Mutating a minibinder against a Rhizobium cobalamin biosynthesis protein

The starting design was a helical minibinder of 63 residues, set against a cobalamin biosynthesis protein (possibly one domain of it) from an unclassified Rhizobium. All structures and effects described here came from prediction, not measurement, and may not reflect real binding.

Target sequence: MAARLWLGFGLSEAAAAGDAVDAIAELFSELGLTPADLAGVGTIDRRADHPAVGRVETLFGRPVMLFSAERLERETPRLKKPSETIFRLMGCHGVAEAAALALAGEGAELLVEKRLMRRVTLALARSFD

Starting design: MSAEEDLRRALEKHRNSPLIRRALARGPADLEGFSEEEVRQIEAAFFEIDAAVDRAEDERAAQ

Co-folded model of the target and the binder:
């Protein structure tokens, strides 16, 4: 059974341009993963122009997928760490987990629930073909 | 210091902020009319609270 991995991330406006790639490198070192292990990566569209997004695209050699808050909110029943605080700020109950799940599709599971590292939240979803 | 005490302090700190009170009076994701600096401060406060909530929930679940 082939598994595919999908990374979601969230960042504050104040995150530095390198914060997301540094956080990803740290997480991947902990898990023994490399960029080639991912099928895709995504975040909320509100961050589309943040310089960290371009750095993530360079790291993976592929576009970062962008999701509206409304689309991400549809994933709320599947979140492991839904947050009312994030909902007030962003309009969805989570960005990192929801983006990972939206990429992975129905039936996918969170392999890594929301983690805060270097002003960046990360989550990893697994889907099966 | 316990994660519950950290959460209580974070909430008390930001509930007294006029800026955070203005942000909370808005609907979800509605930051129209705030300056870039104000948005940065609002985001920092909300992320701090969110991280504190996560730690407190993790601590309770570990029992």
């Amino acid at each position: 059974m082939a598994a595919r991995l999908w990374l979601g991330f969230g960042l504050s406006e104040a995150a530095a341009a390198g914060d997301a790639v540094d956080a990803i490198a740290e997480l991947f070192s902990e898990l023994g993963l490399t960029p080639a292990d991912l099928a895709g990566v995504g975040t909320i569209d509100r961050r589309a122009d943040h310089p960290a997004v371009g750095r993530v695209e360079t790291l993976f050699g592929r576009p970062v997928m962008l999701f509206s808050a409304e689309r991400l909110e549809r994933e709320t029943p599947r979140l492991k760490k839904p947050s009312e605080t994030i909902f007030r700020l962003m309009g969805c109950h989570g960005v990192a987990e929801a983006a990972a799940l939206a990429l992975a599709g129905e039936g996918a599971e969170l392999l890594v629930e929301k983690r805060l590292m270097r002003r960046v939240t990360l989550a990893l979803a697994r889907s099966f073909d | 210091m316990s994660a519950e005490e950290d959460l209580r302090r974070a909430l008390e700190k930001h509930r007294n902020s006029p800026l955070i009170r203005r942000a909370l009076a808005r609907g979800p994701a509605d930051l129209e009319g705030f300056s870039e600096e104000e948005v940065r401060q609002i985001e920092a406060a909300f992320f701090e609270i969110d991280a504190a909530v996560d730690r407190a929930e993790d601590e309770r679940a570990a029992q």

Residues below belong to the binder unless marked as the target's. The binder's third helix lay against the target helix spanning T85 to M90, with F46, F47 and I49 supplying hydrophobic contact. E43 formed salt bridges with target R46 and R47, D50 and D54 with target K114, and D58 with target K81. The backbone of L24, R26 and A29, in the second helix and the following loop, hydrogen-bonded to target R88. Each round was built on the baseline, the best design so far, and compared with it.

Round 1. In silico, F47→T should sharply lower affinity for the target. F47 had rested against target L11, S12, I86 and L89, and the mutant could not be placed reliably. A small, polar threonine probably could not cover this largely hydrophobic patch as the ring had. The starting design remained the baseline.

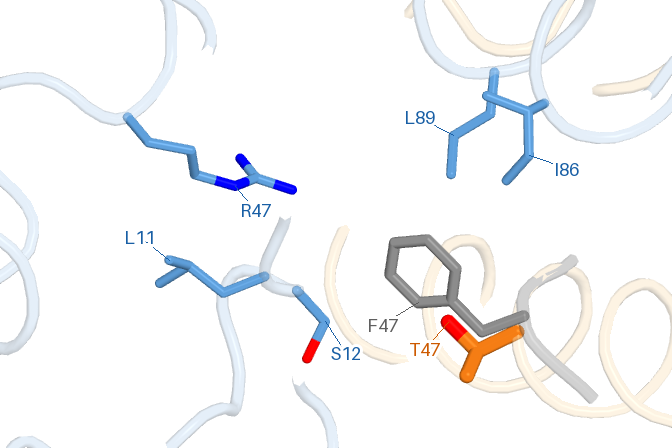
F47→T overlaid on the earlier pose, with the old side chain gray, the new one orange, and target L11, S12, R47, I86 and L89 blue. The close-ups each come from a single predicted structure, whose polar contacts are dashed; some don't hold up in repeat predictions, and the text doesn't count them.

Round 2. Predicted effect on affinity, P28→R + E43→T + D50→R: strongly detrimental. No dependable binding mode emerged. P28 had lain against target F87, while E43 and D50 had paired with basic target residues. Removing both acids and putting an arginine near target K114 plausibly turned attraction into repulsion, though no mutation was isolated. None was kept.

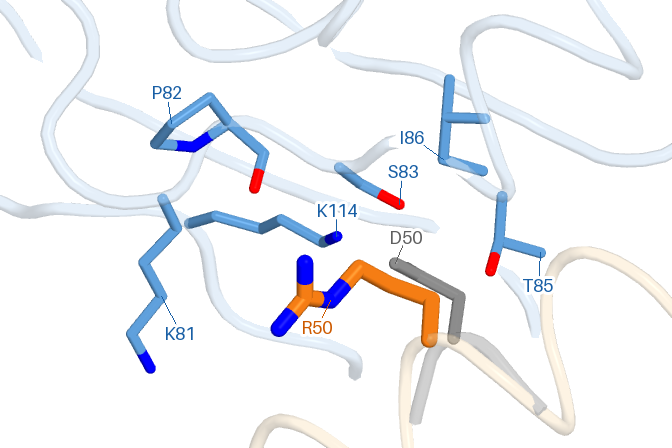
D50→R overlaid on the earlier pose, near target K81, S83, T85, I86 and K114.

Round 3. Under the L24→W + G27→P + A29→G variant, interaction with the target was predicted to be favoured. W24 kept the backbone hydrogen bond to target R88 and now packed against that residue, as did P28; P27, like the glycine before it, only grazed it. G29 retained its own backbone bond to target R88 but lost target M90, and R40 and E43 stopped packing against target E13. A broad indole suits an arginine side chain, and proline may have stiffened the loop, but the credit could not be divided. This became the baseline.

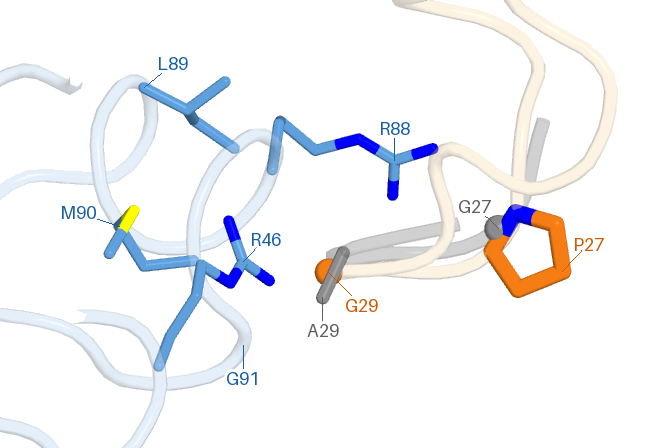
A29→G and G27→P, with target R46, R88, L89, M90 and G91.

Round 4. In silico, W24→L + G29→D + E43→Y + D54→F should greatly reduce affinity. The complex no longer had a credible arrangement. The mutations removed the indole from target R88 and the acids that had paired with target R47 and K114, and any of these losses, or the new aspartate in the loop, could have contributed. The baseline stood.

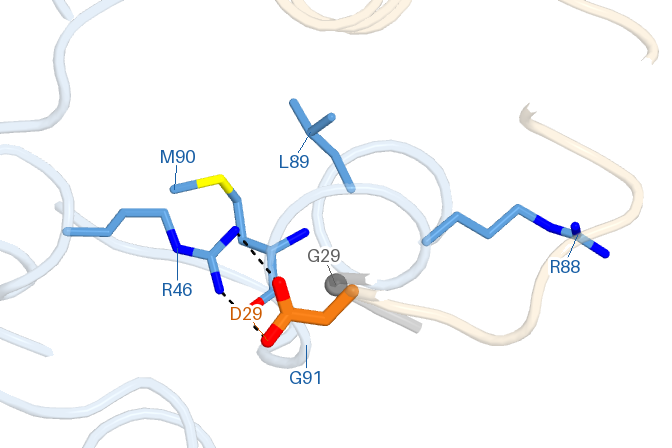
G29→D beside target R46, R88, L89, M90 and G91.

Round 5. Computed effect on affinity, P27→T + F47→V + D50→A: severely detrimental. Neither T27 nor V47 held a lasting contact, whereas F47 had met target S12, I86 and L89. A50 still lay against target T85 and I86 but lacked the aspartate's hydrogen bond to target S83 and salt bridge to target K114. Lost bulk and lost polar pairing probably both mattered, and the set was dropped.

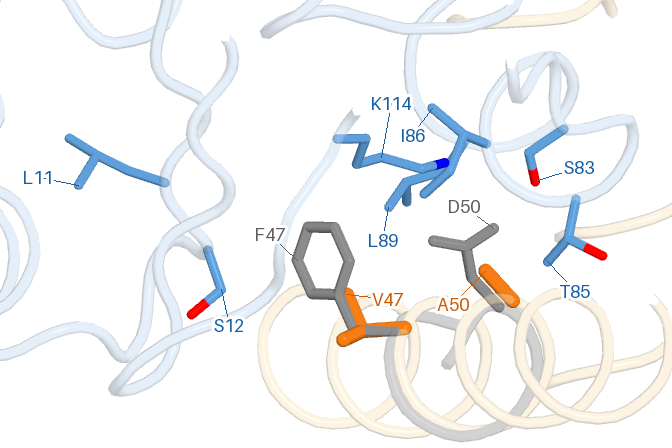
D50→A and F47→V, with target L11, S12, S83, T85, I86, L89 and K114.

Round 6. With L31→W + F46→M + D50→I, the modelled interaction was heavily disfavoured, and the binder's placement became uncertain. L31 had only skimmed target R46 and L89, while F46 had covered target T85, R88 and L89. Isoleucine could not reproduce the polar bonds of D50, and flexible methionine may have been a poor substitute for the ring. The baseline was unchanged.

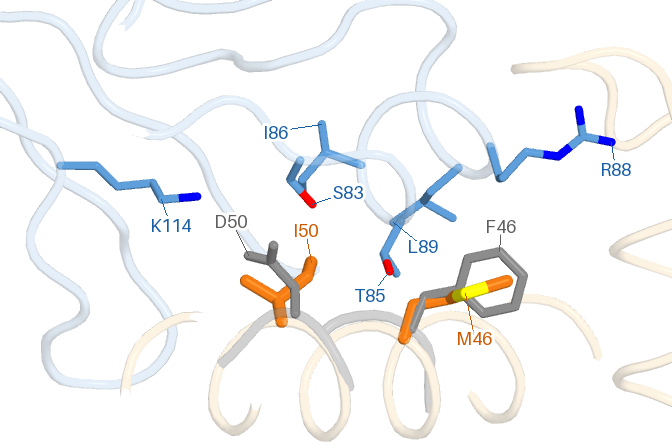
D50→I and F46→M, with target S83, T85, I86, R88, L89 and K114.

Round 7. In silico, D50→W alone should weaken binding substantially. No reliable complex was obtained. The aspartate had sat against target T85 and I86 while bonding to target S83 and K114. Tryptophan lacks the charge and was probably too large for that space, suggesting that position 50 could by itself account for much of the earlier losses involving it. D50 stayed.

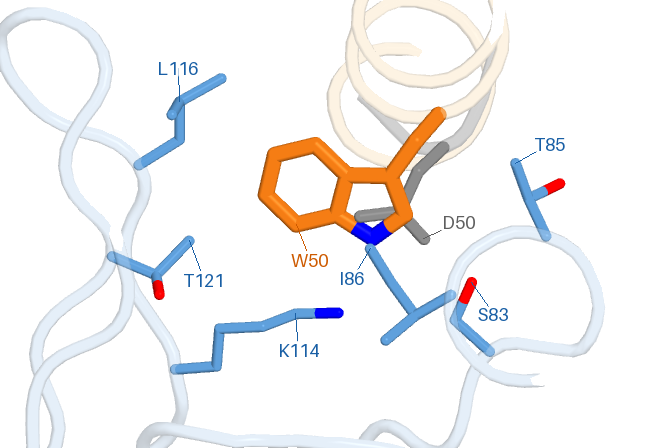
D50→W among target S83, T85, I86, K114, L116 and T121.

Round 8. Effect on affinity, V53→I: essentially none expected. V53 had made no persistent contact, and the longer isoleucine just reached target T85. The position seemed too peripheral for an extra methyl group to count, and the baseline kept valine.

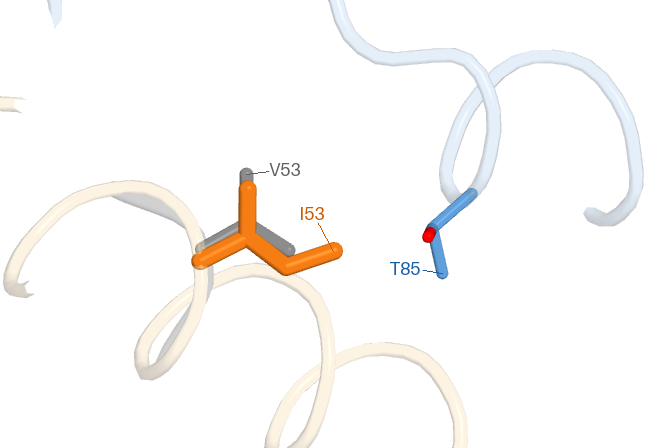
V53→I near target T85.

Round 9. Under the S2→T + E43→D + V53→I + D54→T variant, interaction was expected to be favoured. The shorter D43 preserved the hydrogen bond to the backbone of target E13 and the salt bridge to target R47, and packed against target E13 instead of L89. T54 exchanged a salt bridge for a hydrogen bond to target K114 and, with A51, met target L116. F47 shifted from target I86 and L89 to target L11 and R119. T2 stayed off the interface and I53 brushed target T85. A reseating of the third helix may explain the gain, and all four mutations entered the baseline.

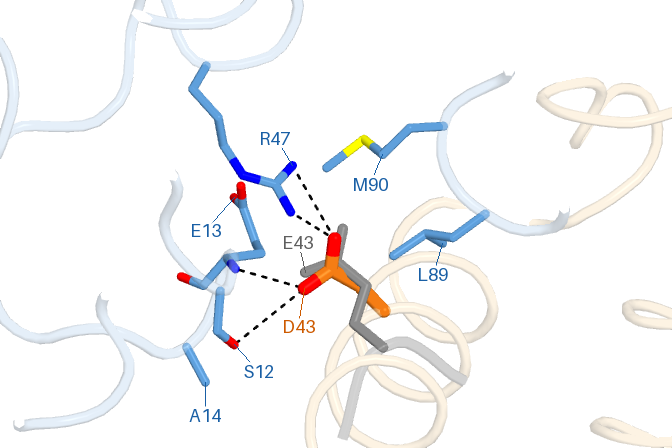
E43→D, with target S12, E13, A14, R47, L89 and M90.

Round 10. In silico, A10→V should raise affinity for the target. This first-helix position had no stable target contact before or after, so the contacts did not explain the result. Better packing within the binder was one possibility. V10 was carried forward.

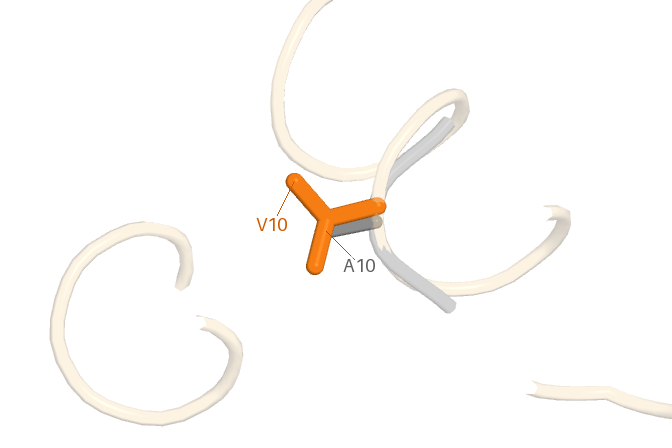
A10→V, with no target residue close enough to be drawn.

Round 11. Predicted effect on affinity, P27→V + I49→V + D50→K + A51→L: highly detrimental. The variant found no convincing position on the target. In the baseline, P27 had grazed target R88, I49 had met target T85, and A51 had met target L116. Lysine in place of the acid paired with target K114 was a likely cause, although the other mutations could not be cleared. All were discarded.

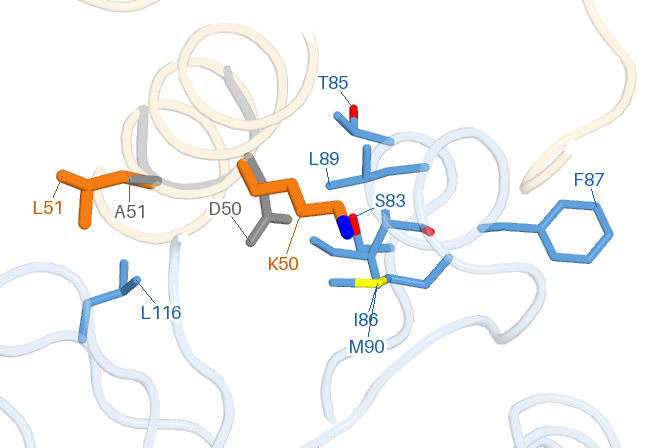
D50→K and A51→L overlaid on the earlier pose, near target S83, T85, I86, L89 and L116.

Round 12. Under the I53→L variant, the computed interaction was about the same. Both isomers made only glancing contact with target T85, consistent with a rim position indifferent to these aliphatic shapes. I53 was retained.

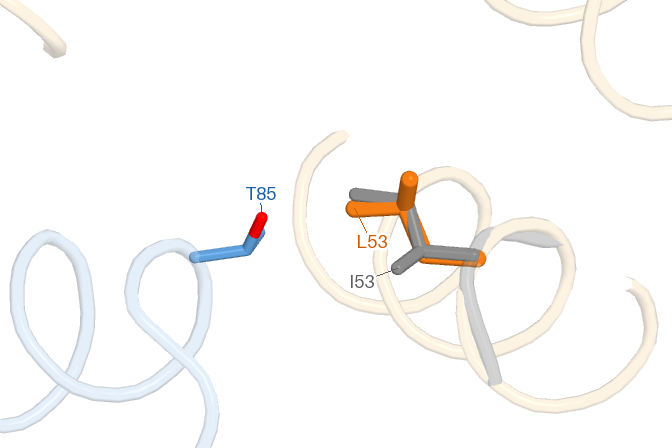
I53→L near target T85.

Round 13. In silico, G29→D should lower affinity for the target. D29 kept the backbone bond to target R88, added a salt bridge to target R46 and packed against target M90 and G91, but P28 lost its packing against target R88. Glycine may have allowed a loop shape worth more than the added contacts, and it stayed in the baseline.

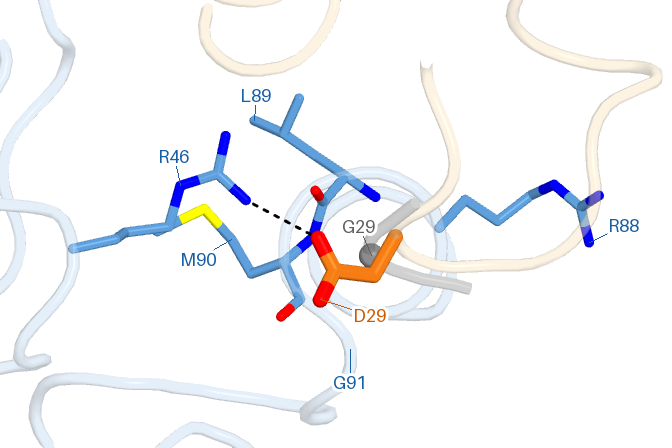
G29→D, with target R46, R88, L89, M90 and G91.

Round 14. Modelled effect on affinity, P28→E: detrimental. Proline had lain against target F87 and R88; glutamate touched target F87 and G91 instead. The rigid ring probably helped hold the loop against the target arginine, with which the new acid formed no salt bridge. P28 was kept.

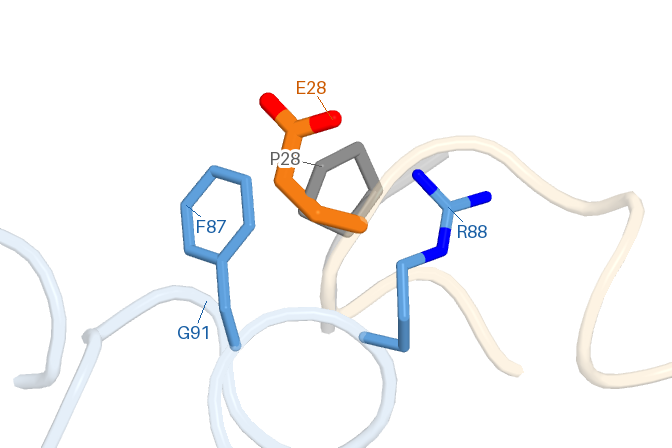
P28→E beside target F87, R88 and G91.

Round 15. With P28→A + I42→V + D43→E, interaction was predicted to be disfavoured. A28 kept target F87 but lost target R88, and position 42 remained marginal to target L89. E43 paired with target R46 and R47 and met target L89, but lost the backbone bond to target E13 and brought its charge near that acid. F47 slid from target L11, R119 and V120 back to target I86 and L89. Either the loop change or this partial reversal of round 9 could have been responsible. The baseline held.

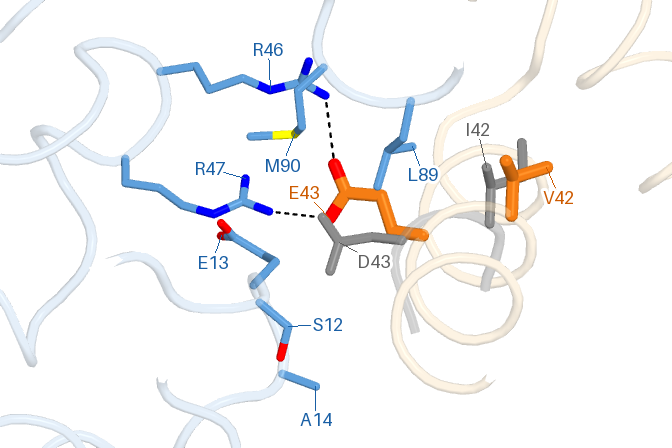
D43→E and I42→V, with target S12, E13, R46, R47 and L89.

Round 16. In silico, W24→E + P28→E + D43→F + D58→R should cut affinity steeply. No trustworthy docked structure resulted. W24 and P28 had both pressed against target R88, D43 had paired with target R47, and D58 with target K81. Stripping the loop's rings while removing one helix charge and reversing another probably disrupted several parts of the interface at once. Nothing was carried forward.

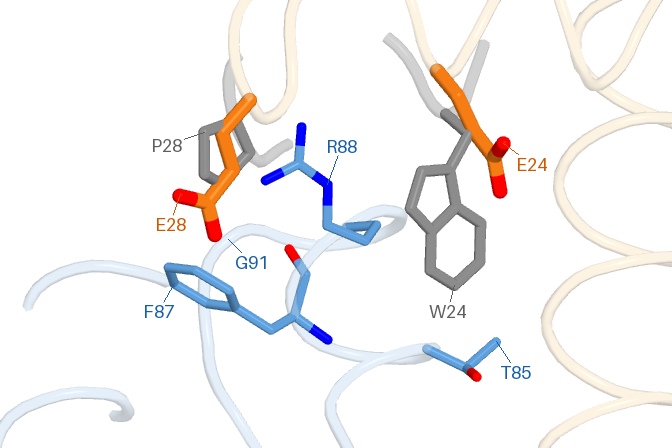
P28→E and W24→E overlaid on the earlier pose, with target T85, F87, R88 and G91.

Round 17. Expected effect on affinity, P28→S + F46→Y + A51→V + R55→H: strongly detrimental. Y46 still covered target T85, R88 and L89, V51 still met target L116, and H55 barely reached it, as R55 had. However, S28 lost target R88, R26 lost its backbone bond to that residue, W24 left target T85, and F47 left target L11. These scattered losses suggested a poorer overall fit without identifying a culprit. The variant was set aside.

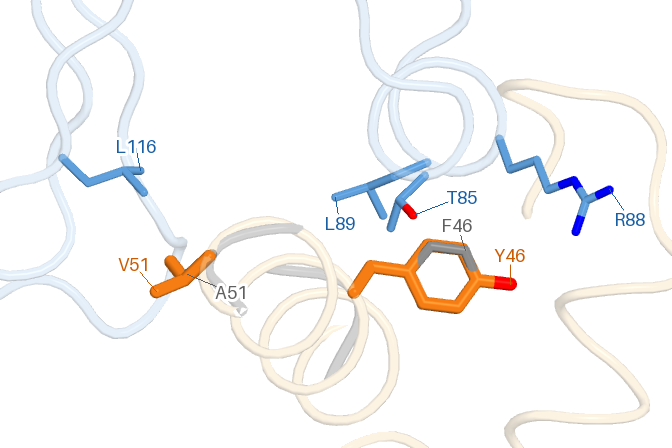
F46→Y and A51→V, with target T85, R88, L89 and L116.

Round 18. Under the W24→K + G29→P + D43→T + F46→Y variant, the modelled interaction was greatly disfavoured, with no well-defined complex. Lysine replaced the indole beside the positive target R88, proline constrained a backbone that had bonded to that residue, and threonine could not form the salt bridge to target R47. Tyrosine added a hydroxyl to the ring that had covered target L89. Any of these might have hurt, and the baseline was retained.

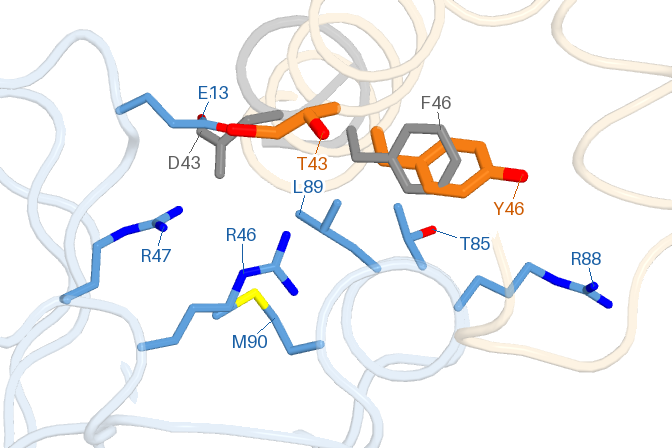
D43→T and F46→Y, with target E13, R46, R47, T85, R88 and L89.

The best design came from round 10 and carried S2→T + A10→V + L24→W + G27→P + A29→G + E43→D + V53→I + D54→T. It was predicted to bind far better than the starting design, with a confidently modelled interface.

Final design: MTAEEDLRRVLEKHRNSPLIRRAWARPPGDLEGFSEEEVRQIDAAFFEIDAAITRAEDERAAQ

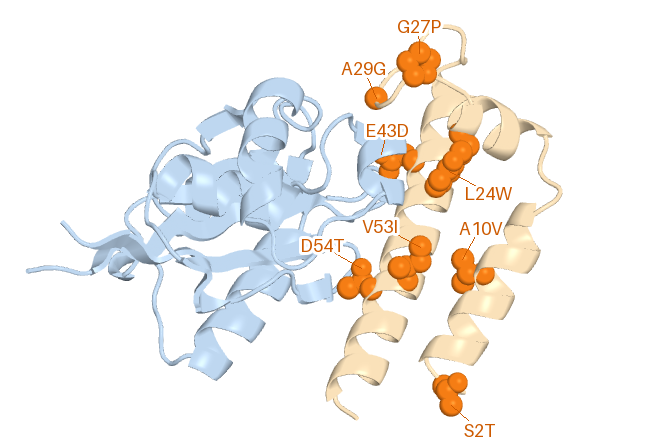
The final complex, with the target pale blue, the binder pale orange and side chains that differ from the start as orange spheres.

Against this target, the predictions favour a helix with a hydrophobic centre and well-placed acids. Phenylalanine at 46 covers target T85, R88 and L89, and phenylalanine at 47 covers target L11, S12 and R119 to T121, supported by I49 on target T85 and A51 on target L116. Aspartate at 50 suits target S83 and K114, and every variant that replaced it fared far worse. The favoured combination also has a short acid at 43 for target R47 and the backbone of target E13, threonine at 54 for target K114 and L116, and an acid at 58 for target K81.

Around target R88, the predictions favour tryptophan at 24, proline at 28 and glycine at 29, with backbone hydrogen bonds from 24, 26 and 29, while position 53 in the helix tolerates valine, isoleucine or leucine. They argue against shrinking F47, putting basic or hydrophobic residues at 50, and loosening the loop's hold on target R88, even in exchange for a new salt bridge.